A protein surface built from beta strands poses an awkward chemical problem: greasy, aromatic and charged side chains lie side by side, and a binder has to cover the first two kinds without stranding the third away from water. The site here, on a single-stranded DNA-binding protein from Bacteroidales, is such a surface.

Target: MPSINKVILLGHVGKEPDIRYVDQGVCVAQVRLATNEPGYTLANGTQVPERTEWHNVIFWRKLAETVEKYVHTGDAIYVEGKIQSRSYDDKQGITRYITEIWAEDLKLFSSKKDTAPTNG

Starting nanobody: QVQLVESGGGLVQAGGSLRLSCAASGRISSSYNMGWFRQAPGKERESVAAIISILGLTHYADSVKGRFTISRDNSKNTVYLQMNSLKPEDTAVYYCAASPKIIGTEPSEFDYWGQGTQVTVSS

This is the structural model for those sequences.
Amino acid sequence: MPSINKVILLGHVGKEPDIRYVDQGVCVAQVRLATNEPGYTLANGTQVPERTEWHNVIFWRKLAETVEKYVHTGDAIYVEGKIQSRSYDDKQGITRYITEIWAEDLKLFSSKKDTAPTNG
Amino acid sequence: QVQLVESGGGLVQAGGSLRLSCAASGRISSSYNMGWFRQAPGKERESVAAIISILGLTHYADSVKGRFTISRDNSKNTVYLQMNSLKPEDTAVYYCAASPKIIGTEPSEFDYWGQGTQVTVSS
Repeated sequence: MPSINKVILLGHVGKEPDIRYVDQGVCVAQVRLATNEPGYTLANGTQVPERTEWHNVIFWRKLAETVEKYVHTGDAIYVEGKIQSRSYDDKQGITRYITEIWAEDLKLFSSKKDTAPTNG
Repeated sequence: QVQLVESGGGLVQAGGSLRLSCAASGRISSSYNMGWFRQAPGKERESVAAIISILGLTHYADSVKGRFTISRDNSKNTVYLQMNSLKPEDTAVYYCAASPKIIGTEPSEFDYWGQGTQVTVSS
């Protein structure tokens, strides 16, 4: 039975990535990634405000090493991966749900050049 | 409620071995990270070893790499620390701990703690 589990995100990093080394130097990185949905106006004139969605993105091995070297707060990044969800009971016995994006590809944008675009 | 009970501590001569056990009760799922920590008198609690269960990874402090091995038996809901080639510097109270977080290796990242078991390594 065929199925697809694919996530594609382009957003901005919310805080410095959490970098850890485990298992004889295996790098793991956690990134809080923000994506924005633009605001709009309904037909009756009601304004719907811009909204930010936060994502927990997990990187392993070479992708995590790339995050460690090049990814900082405020950076724009492109991520492909898959959704992984799990639940646990907290100290009060309340079931909590965690949804994470397990990254499979990462694209970095850009130089920090201050050069204006051509004709701009 | 979640309870963690350590056992297997004691007095052992340098170069010897001990195996610590941590029996977990309550609603600890196999996806919880489990770890061993230790605290010597006058020192802060430090990480010894951790299992990052959902990722299938382990972590060891540099001071114990190659000598200690952490393992888990999910059928018994028990975590072990095999400690070989023990040194006087390994003398401490050893604590078992658990965390539902996806990455947890430091004491501040663990929510559930055992009472500790004393390990004393004589010269």

Every structure and binding outcome below comes from prediction rather than measurement. Each variant is made from the current lead, the best design so far. Numbering runs sequentially along each chain, with no antibody scheme.

## Variant 1: I102D and I103T

Two isoleucines in the binder's CDR3 loop become aspartate and threonine. The starting design has no reliable docking position, so their contacts are unknown. This variant's predicted binding is weaker than that of the start. It cannot be placed reliably either, and lost hydrophobic surface is only a possible explanation.

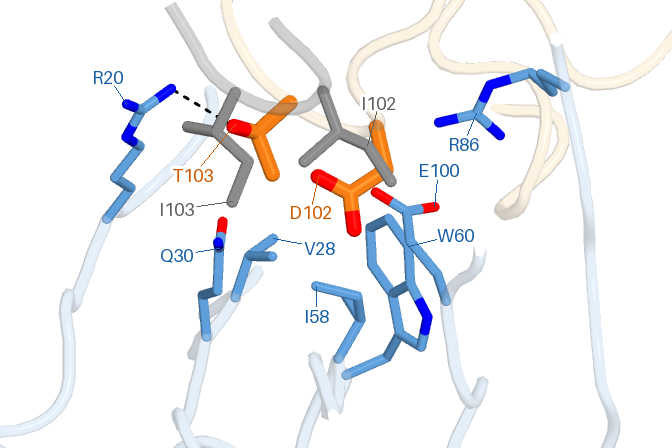
I102D and I103T with target Arg20, Val28 and Ile58, showing old side chains in gray, new ones in orange and target residues in blue. Each close-up shows one of several predicted models, with close polar atoms joined by dashes; the discussion ignores those that don't recur across predictions.

## Variant 2: L55F and S108E

Again from the start, CDR2's Leu55 becomes aromatic and CDR3's Ser108 becomes acidic. The prediction is that the pair reduces binding. No dependable complex emerges to show which change is responsible.

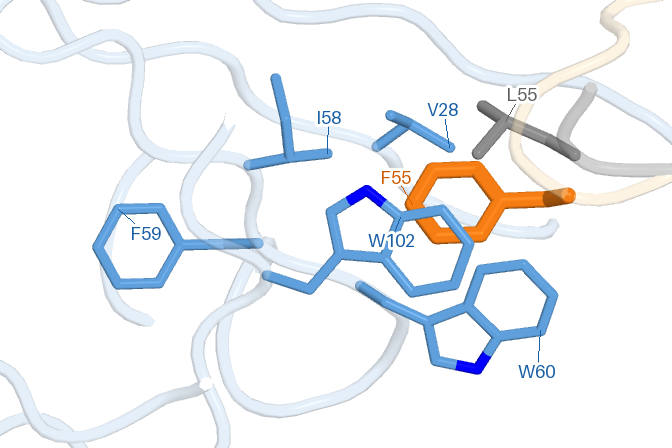
L55F with target Val28, Ile58, Trp60 and Trp102.

## Variant 3: I54L, L55K and T58S

Within CDR2, Ile54 changes its branching, Leu55 becomes positively charged and Thr58 loses a methyl group. Together these are expected to weaken the complex. The geometry remains too uncertain to say why, and the start stays the current lead.

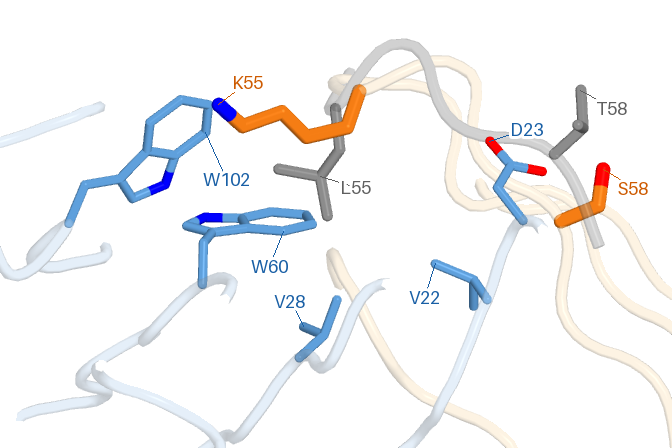
L55K and T58S with target Val22, Asp23, Trp60 and Trp102.

## Variant 4: I54R and P107V

Arginine replaces Ile54 in CDR2, and valine replaces Pro107 in CDR3. The changes boost predicted affinity, and this becomes the current lead.

The binder now has a defined position. Its Arg54 hydrogen-bonds to target Gln84, forms a salt bridge with Glu100, and rests against Trp102 and the like-charged Arg86. Binder Val107 makes no consistent contact, so the arginine is the likelier contributor, though neither change is tested alone.

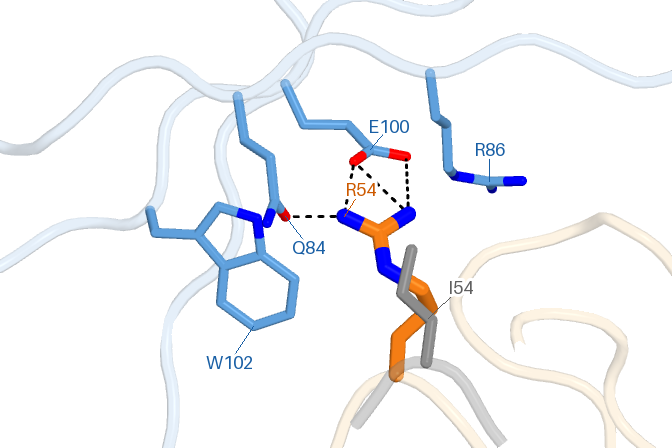
I54R with target Gln84, Arg86, Glu100 and Trp102.

## Variant 5: Y32K and R54Q

CDR1's Tyr32, which lies against target Tyr88 and hydrogen-bonds to the Asp89 backbone, becomes lysine. Binder Arg54, the partner of target Gln84 and Glu100, becomes glutamine. Modelled binding is far weaker than the current lead's, and the placement turns uncertain. Removing a ring and a long charged side chain together may undo two anchors.

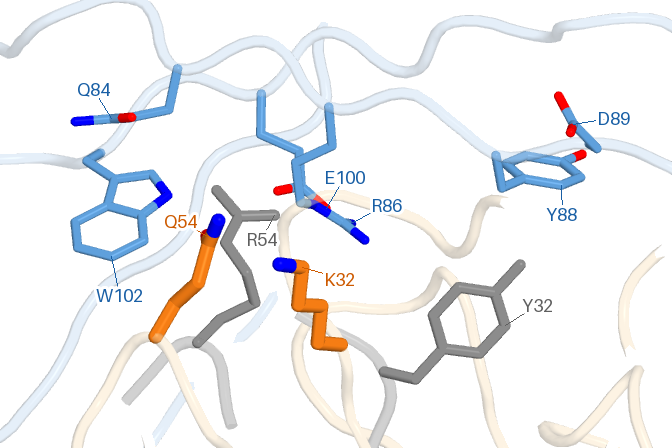
R54Q and Y32K with target Gln84, Tyr88, Asp89 and Glu100.

## Variant 6: L55I, I103L and D111G

Binder Leu55, against target Val28 and Trp102, and binder Ile103, against Arg20 and Val28, each become their isomer. CDR3's Asp111, which touches target Lys91, becomes glycine. The computed outcome is negative for binding. Altered branching or a looser loop could be responsible, but there is no trustworthy structure to consult.

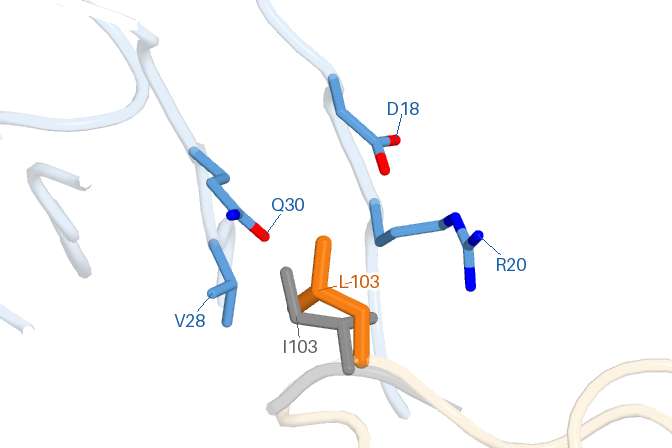
I103L with target Asp18, Arg20, Val28 and Gln30.

## Variant 7: E109Q

CDR3's Glu109 forms a salt bridge with target Arg20 while sitting near the like-charged Asp18. With neutral glutamine here, predicted binding is far weaker than the current lead's, and the binder no longer docks convincingly. Since the side chain's size hardly changes, attraction to Arg20 probably matters much more than repulsion from Asp18.

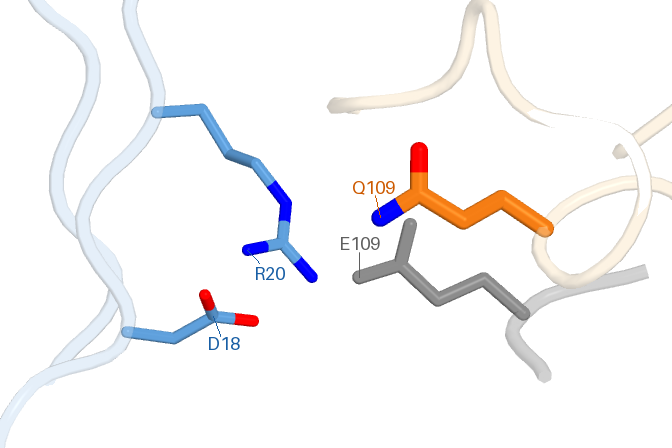
E109Q with target Asp18 and Arg20.

## Variant 8: I52T, L55M and P100D

In CDR2, Ile52 touches target Val22, and Leu55 touches Val28 and Trp102. CDR3's Pro100 rests on target Tyr88, its backbone hydrogen-bonded to Arg86. Substituting threonine, methionine and aspartate, respectively, sharply reduces predicted binding and leaves the arrangement unresolved. Making two hydrophobic contacts polar is a plausible cause.

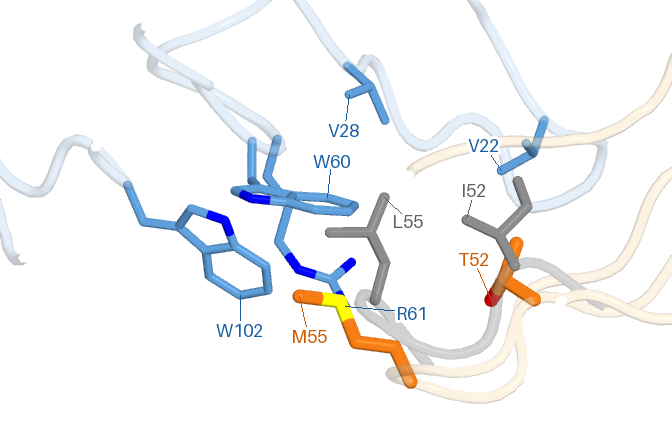
L55M and I52T with target Val22, Val28 and Trp102.

## Variant 9: R54S and I102V

Binder Arg54, which reaches target Gln84, Glu100 and Trp102, shrinks to serine. Binder Ile102, against target Ile58 and Glu100, shrinks to valine. The pair is expected to weaken the complex. New contacts cannot be assigned, but the shorter side chains may fall short of their partners.

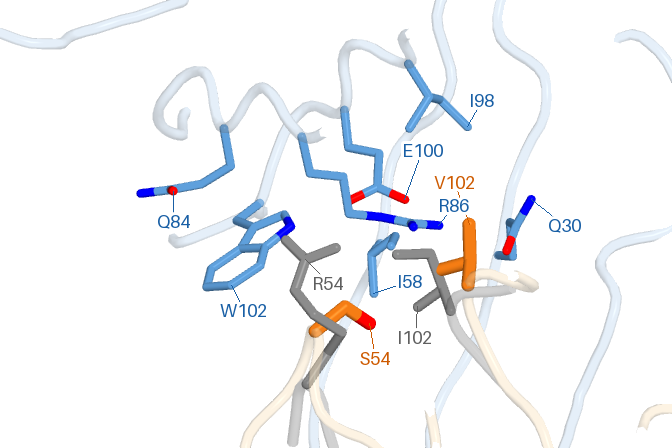
I102V and R54S with target Ile58, Gln84, Glu100 and Trp102.

## Variant 10: Y32F, I52L and K101N

Binder Tyr32 loses the hydroxyl that bonds to the target's Asp89 backbone. Binder Ile52, on target Val22, becomes leucine, and CDR3's Lys101, which only grazes target Arg86, becomes asparagine. The changes raise predicted affinity, and all three carry forward.

Phe32 keeps the contact with target Tyr88, Leu52 keeps Val22, and Asn101 brushes Gln30. Elsewhere, binder Ser31 and Thr105 gain hydrogen bonds to target Arg86 and Arg20, respectively, and binder Ile103 reaches Asp18, while Arg54 loses its salt bridge. The benefit may come from this broader resettling, and no single change can claim it.

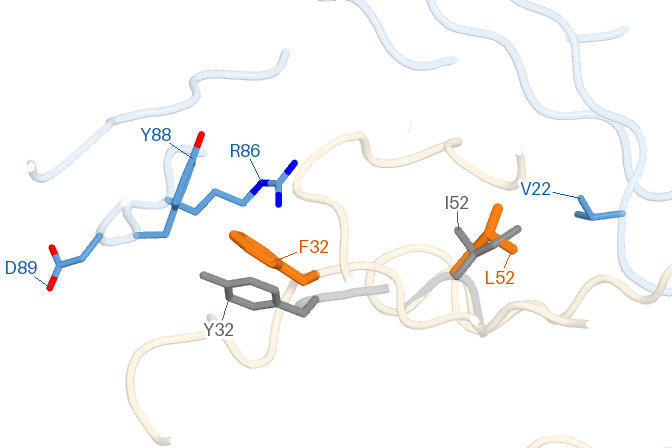
Y32F and I52L with target Val22, Tyr88 and Asp89.

## Variant 11: L55F

Binder Leu55 now sits among target Val28, Trp60 and Trp102. With phenylalanine in its place, modelled binding improves, giving a new current lead.

The ring keeps those neighbors and adds target Ile58, probably filling the hydrophobic patch more completely. The same change appears in variant 2, where the setback may reflect S108E or the different background.

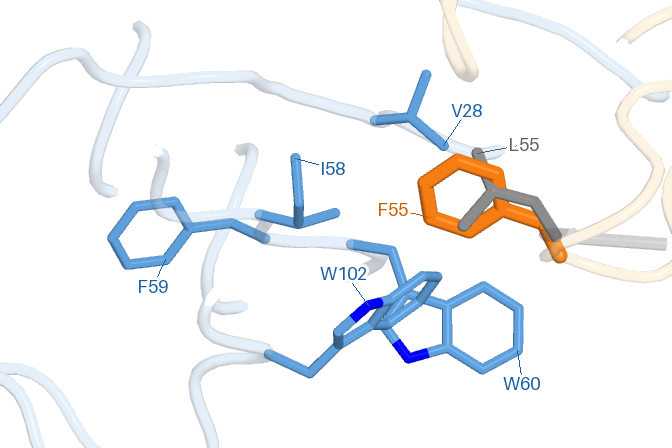
L55F with target Val28, Ile58, Trp60 and Trp102.

## Variant 12: T105I

CDR3's Thr105 hydrogen-bonds to target Arg20, which an isoleucine side chain cannot do. The computed outcome is positive for binding, and the change is kept.

Ile105 lies against Arg20 instead, while binder Ile103 and Ile102 pick up packing with target Arg20 and Glu100, respectively. Arginine has a hydrocarbon stem, and covering it may be worth more than a hydrogen bond that water could also supply.

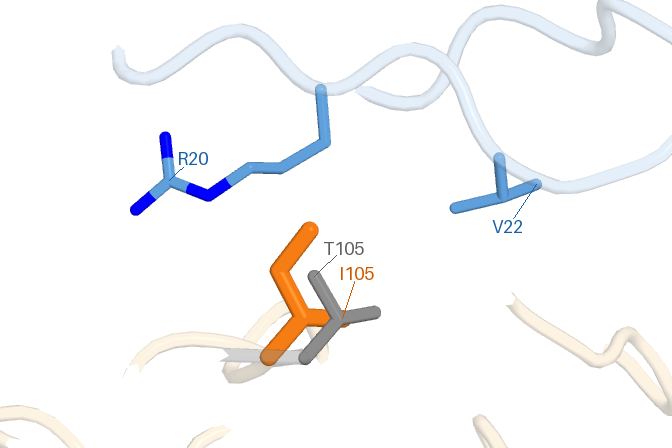
T105I with target Arg20 and Val22.

## Variant 13: R27L

CDR1's Arg27 leans on target Asp89 and forms a salt bridge with it. The leucine variant's predicted binding is weaker than the current lead's.

Leu27 touches target Tyr88, and binder Val2 and Gly26 gain backbone hydrogen bonds with Asp89. However, binder Ser31 and Tyr112 lose their bonds to target Arg86 and Asp89. The new contacts apparently fail to repay the loss of these bonds and the charge pair.

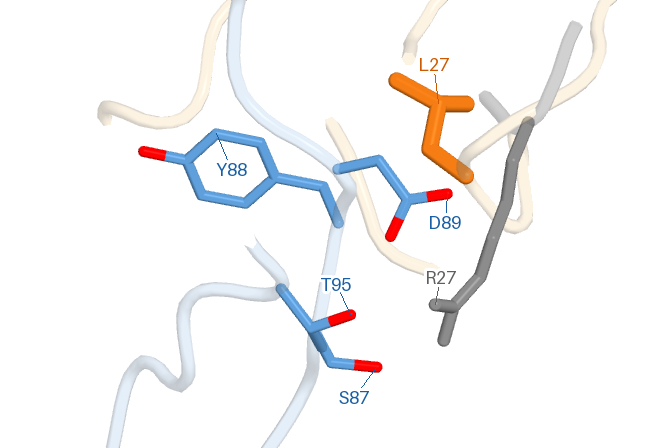
R27L with target Tyr88 and Asp89.

## Variant 14: H59R

CDR2's His59, resting on target Val22, becomes arginine. The prediction is little or no effect on binding, so the current lead stands. Arg59 still touches Val22, which suggests some tolerance here. Binder Thr58 and Tyr60 gain hydrogen bonds to target Asp23 without evident benefit.

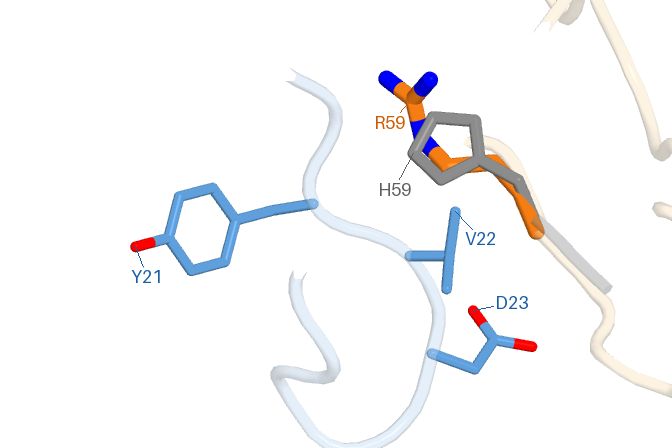
H59R with target Tyr21, Val22 and Asp23.

## Variant 15: G104A

CDR3's Gly104 has no lasting contact with the target. Adding a methyl group is expected to leave the complex about as strong, and the change is not kept. Alanine finds no partner either, and binder Ile102 slips off target Glu100, apparently at little cost.

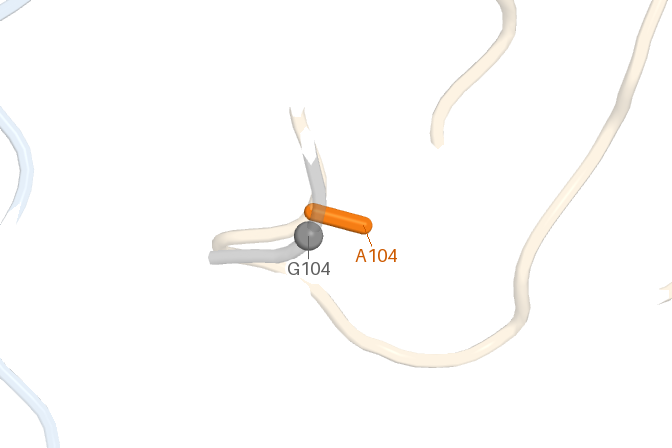
G104A, with no target residue close enough to draw.

## Variant 16: F55Y and T58R

Binder Phe55, among target Val28, Ile58, Trp60 and Trp102, gains a hydroxyl. Binder Thr58, bonded backbone to backbone with target Asp23, becomes arginine. The pair severely compromises predicted affinity.

Both positions keep their contacts, so these do not explain the drop. A hydroxyl in a hydrophobic patch could be costly, as could the arginine's bulk or charge.

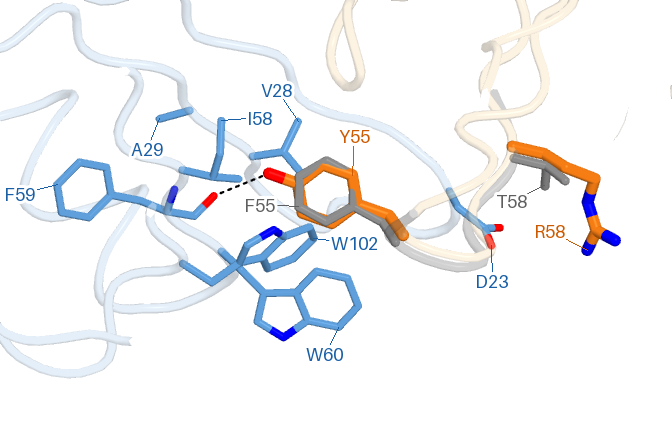
F55Y and T58R with target Asp23, Val28, Ile58, Trp60 and Trp102.

## What this target wants

The best design is variant 12, which carries Y32F, I52L, I54R, L55F, K101N, T105I and P107V. It has a confidently modelled interface and is predicted to bind far better than the start.

Final sequence: QVQLVESGGGLVQAGGSLRLSCAASGRISSSFNMGWFRQAPGKERESVAAILSRFGLTHYADSVKGRFTISRDNSKNTVYLQMNSLKPEDTAVYYCAASPNIIGIEVSEFDYWGQGTQVTVSS

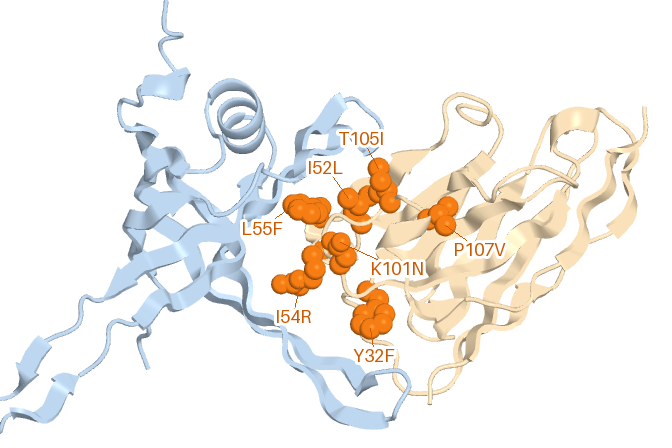
The final complex, with the target in pale blue, the binder in pale orange and side chains that differ from the start as orange spheres.

The predictions favor a hydrophobic center. Binder Phe55 covers the target's Val28, Ile58, Trp60 and Trp102, supported by binder Leu52 and Leu57 on Val22, and Ile102 on Ile58. Binder Ile103 and Ile105 cover target Arg20, while binder Phe32 and Pro100 meet target Tyr88.

Around that center, they favor matched polar partners: binder Glu109 for target Arg20, Arg27 for Asp89, and a long Arg54 reaching Gln84 and Trp102. The evidence is clearest at binder positions 27, 55, 105 and 109, each changed alone, while 59 and 104 tolerate the substitutions tried.

The predictions argue against neutralizing Glu109 or Arg27. More tentatively, since the changes come in groups, they also discourage shortening Arg54 or putting polar groups on the binder's hydrophobic contacts at 32, 52, 55, 100, 102 and 103.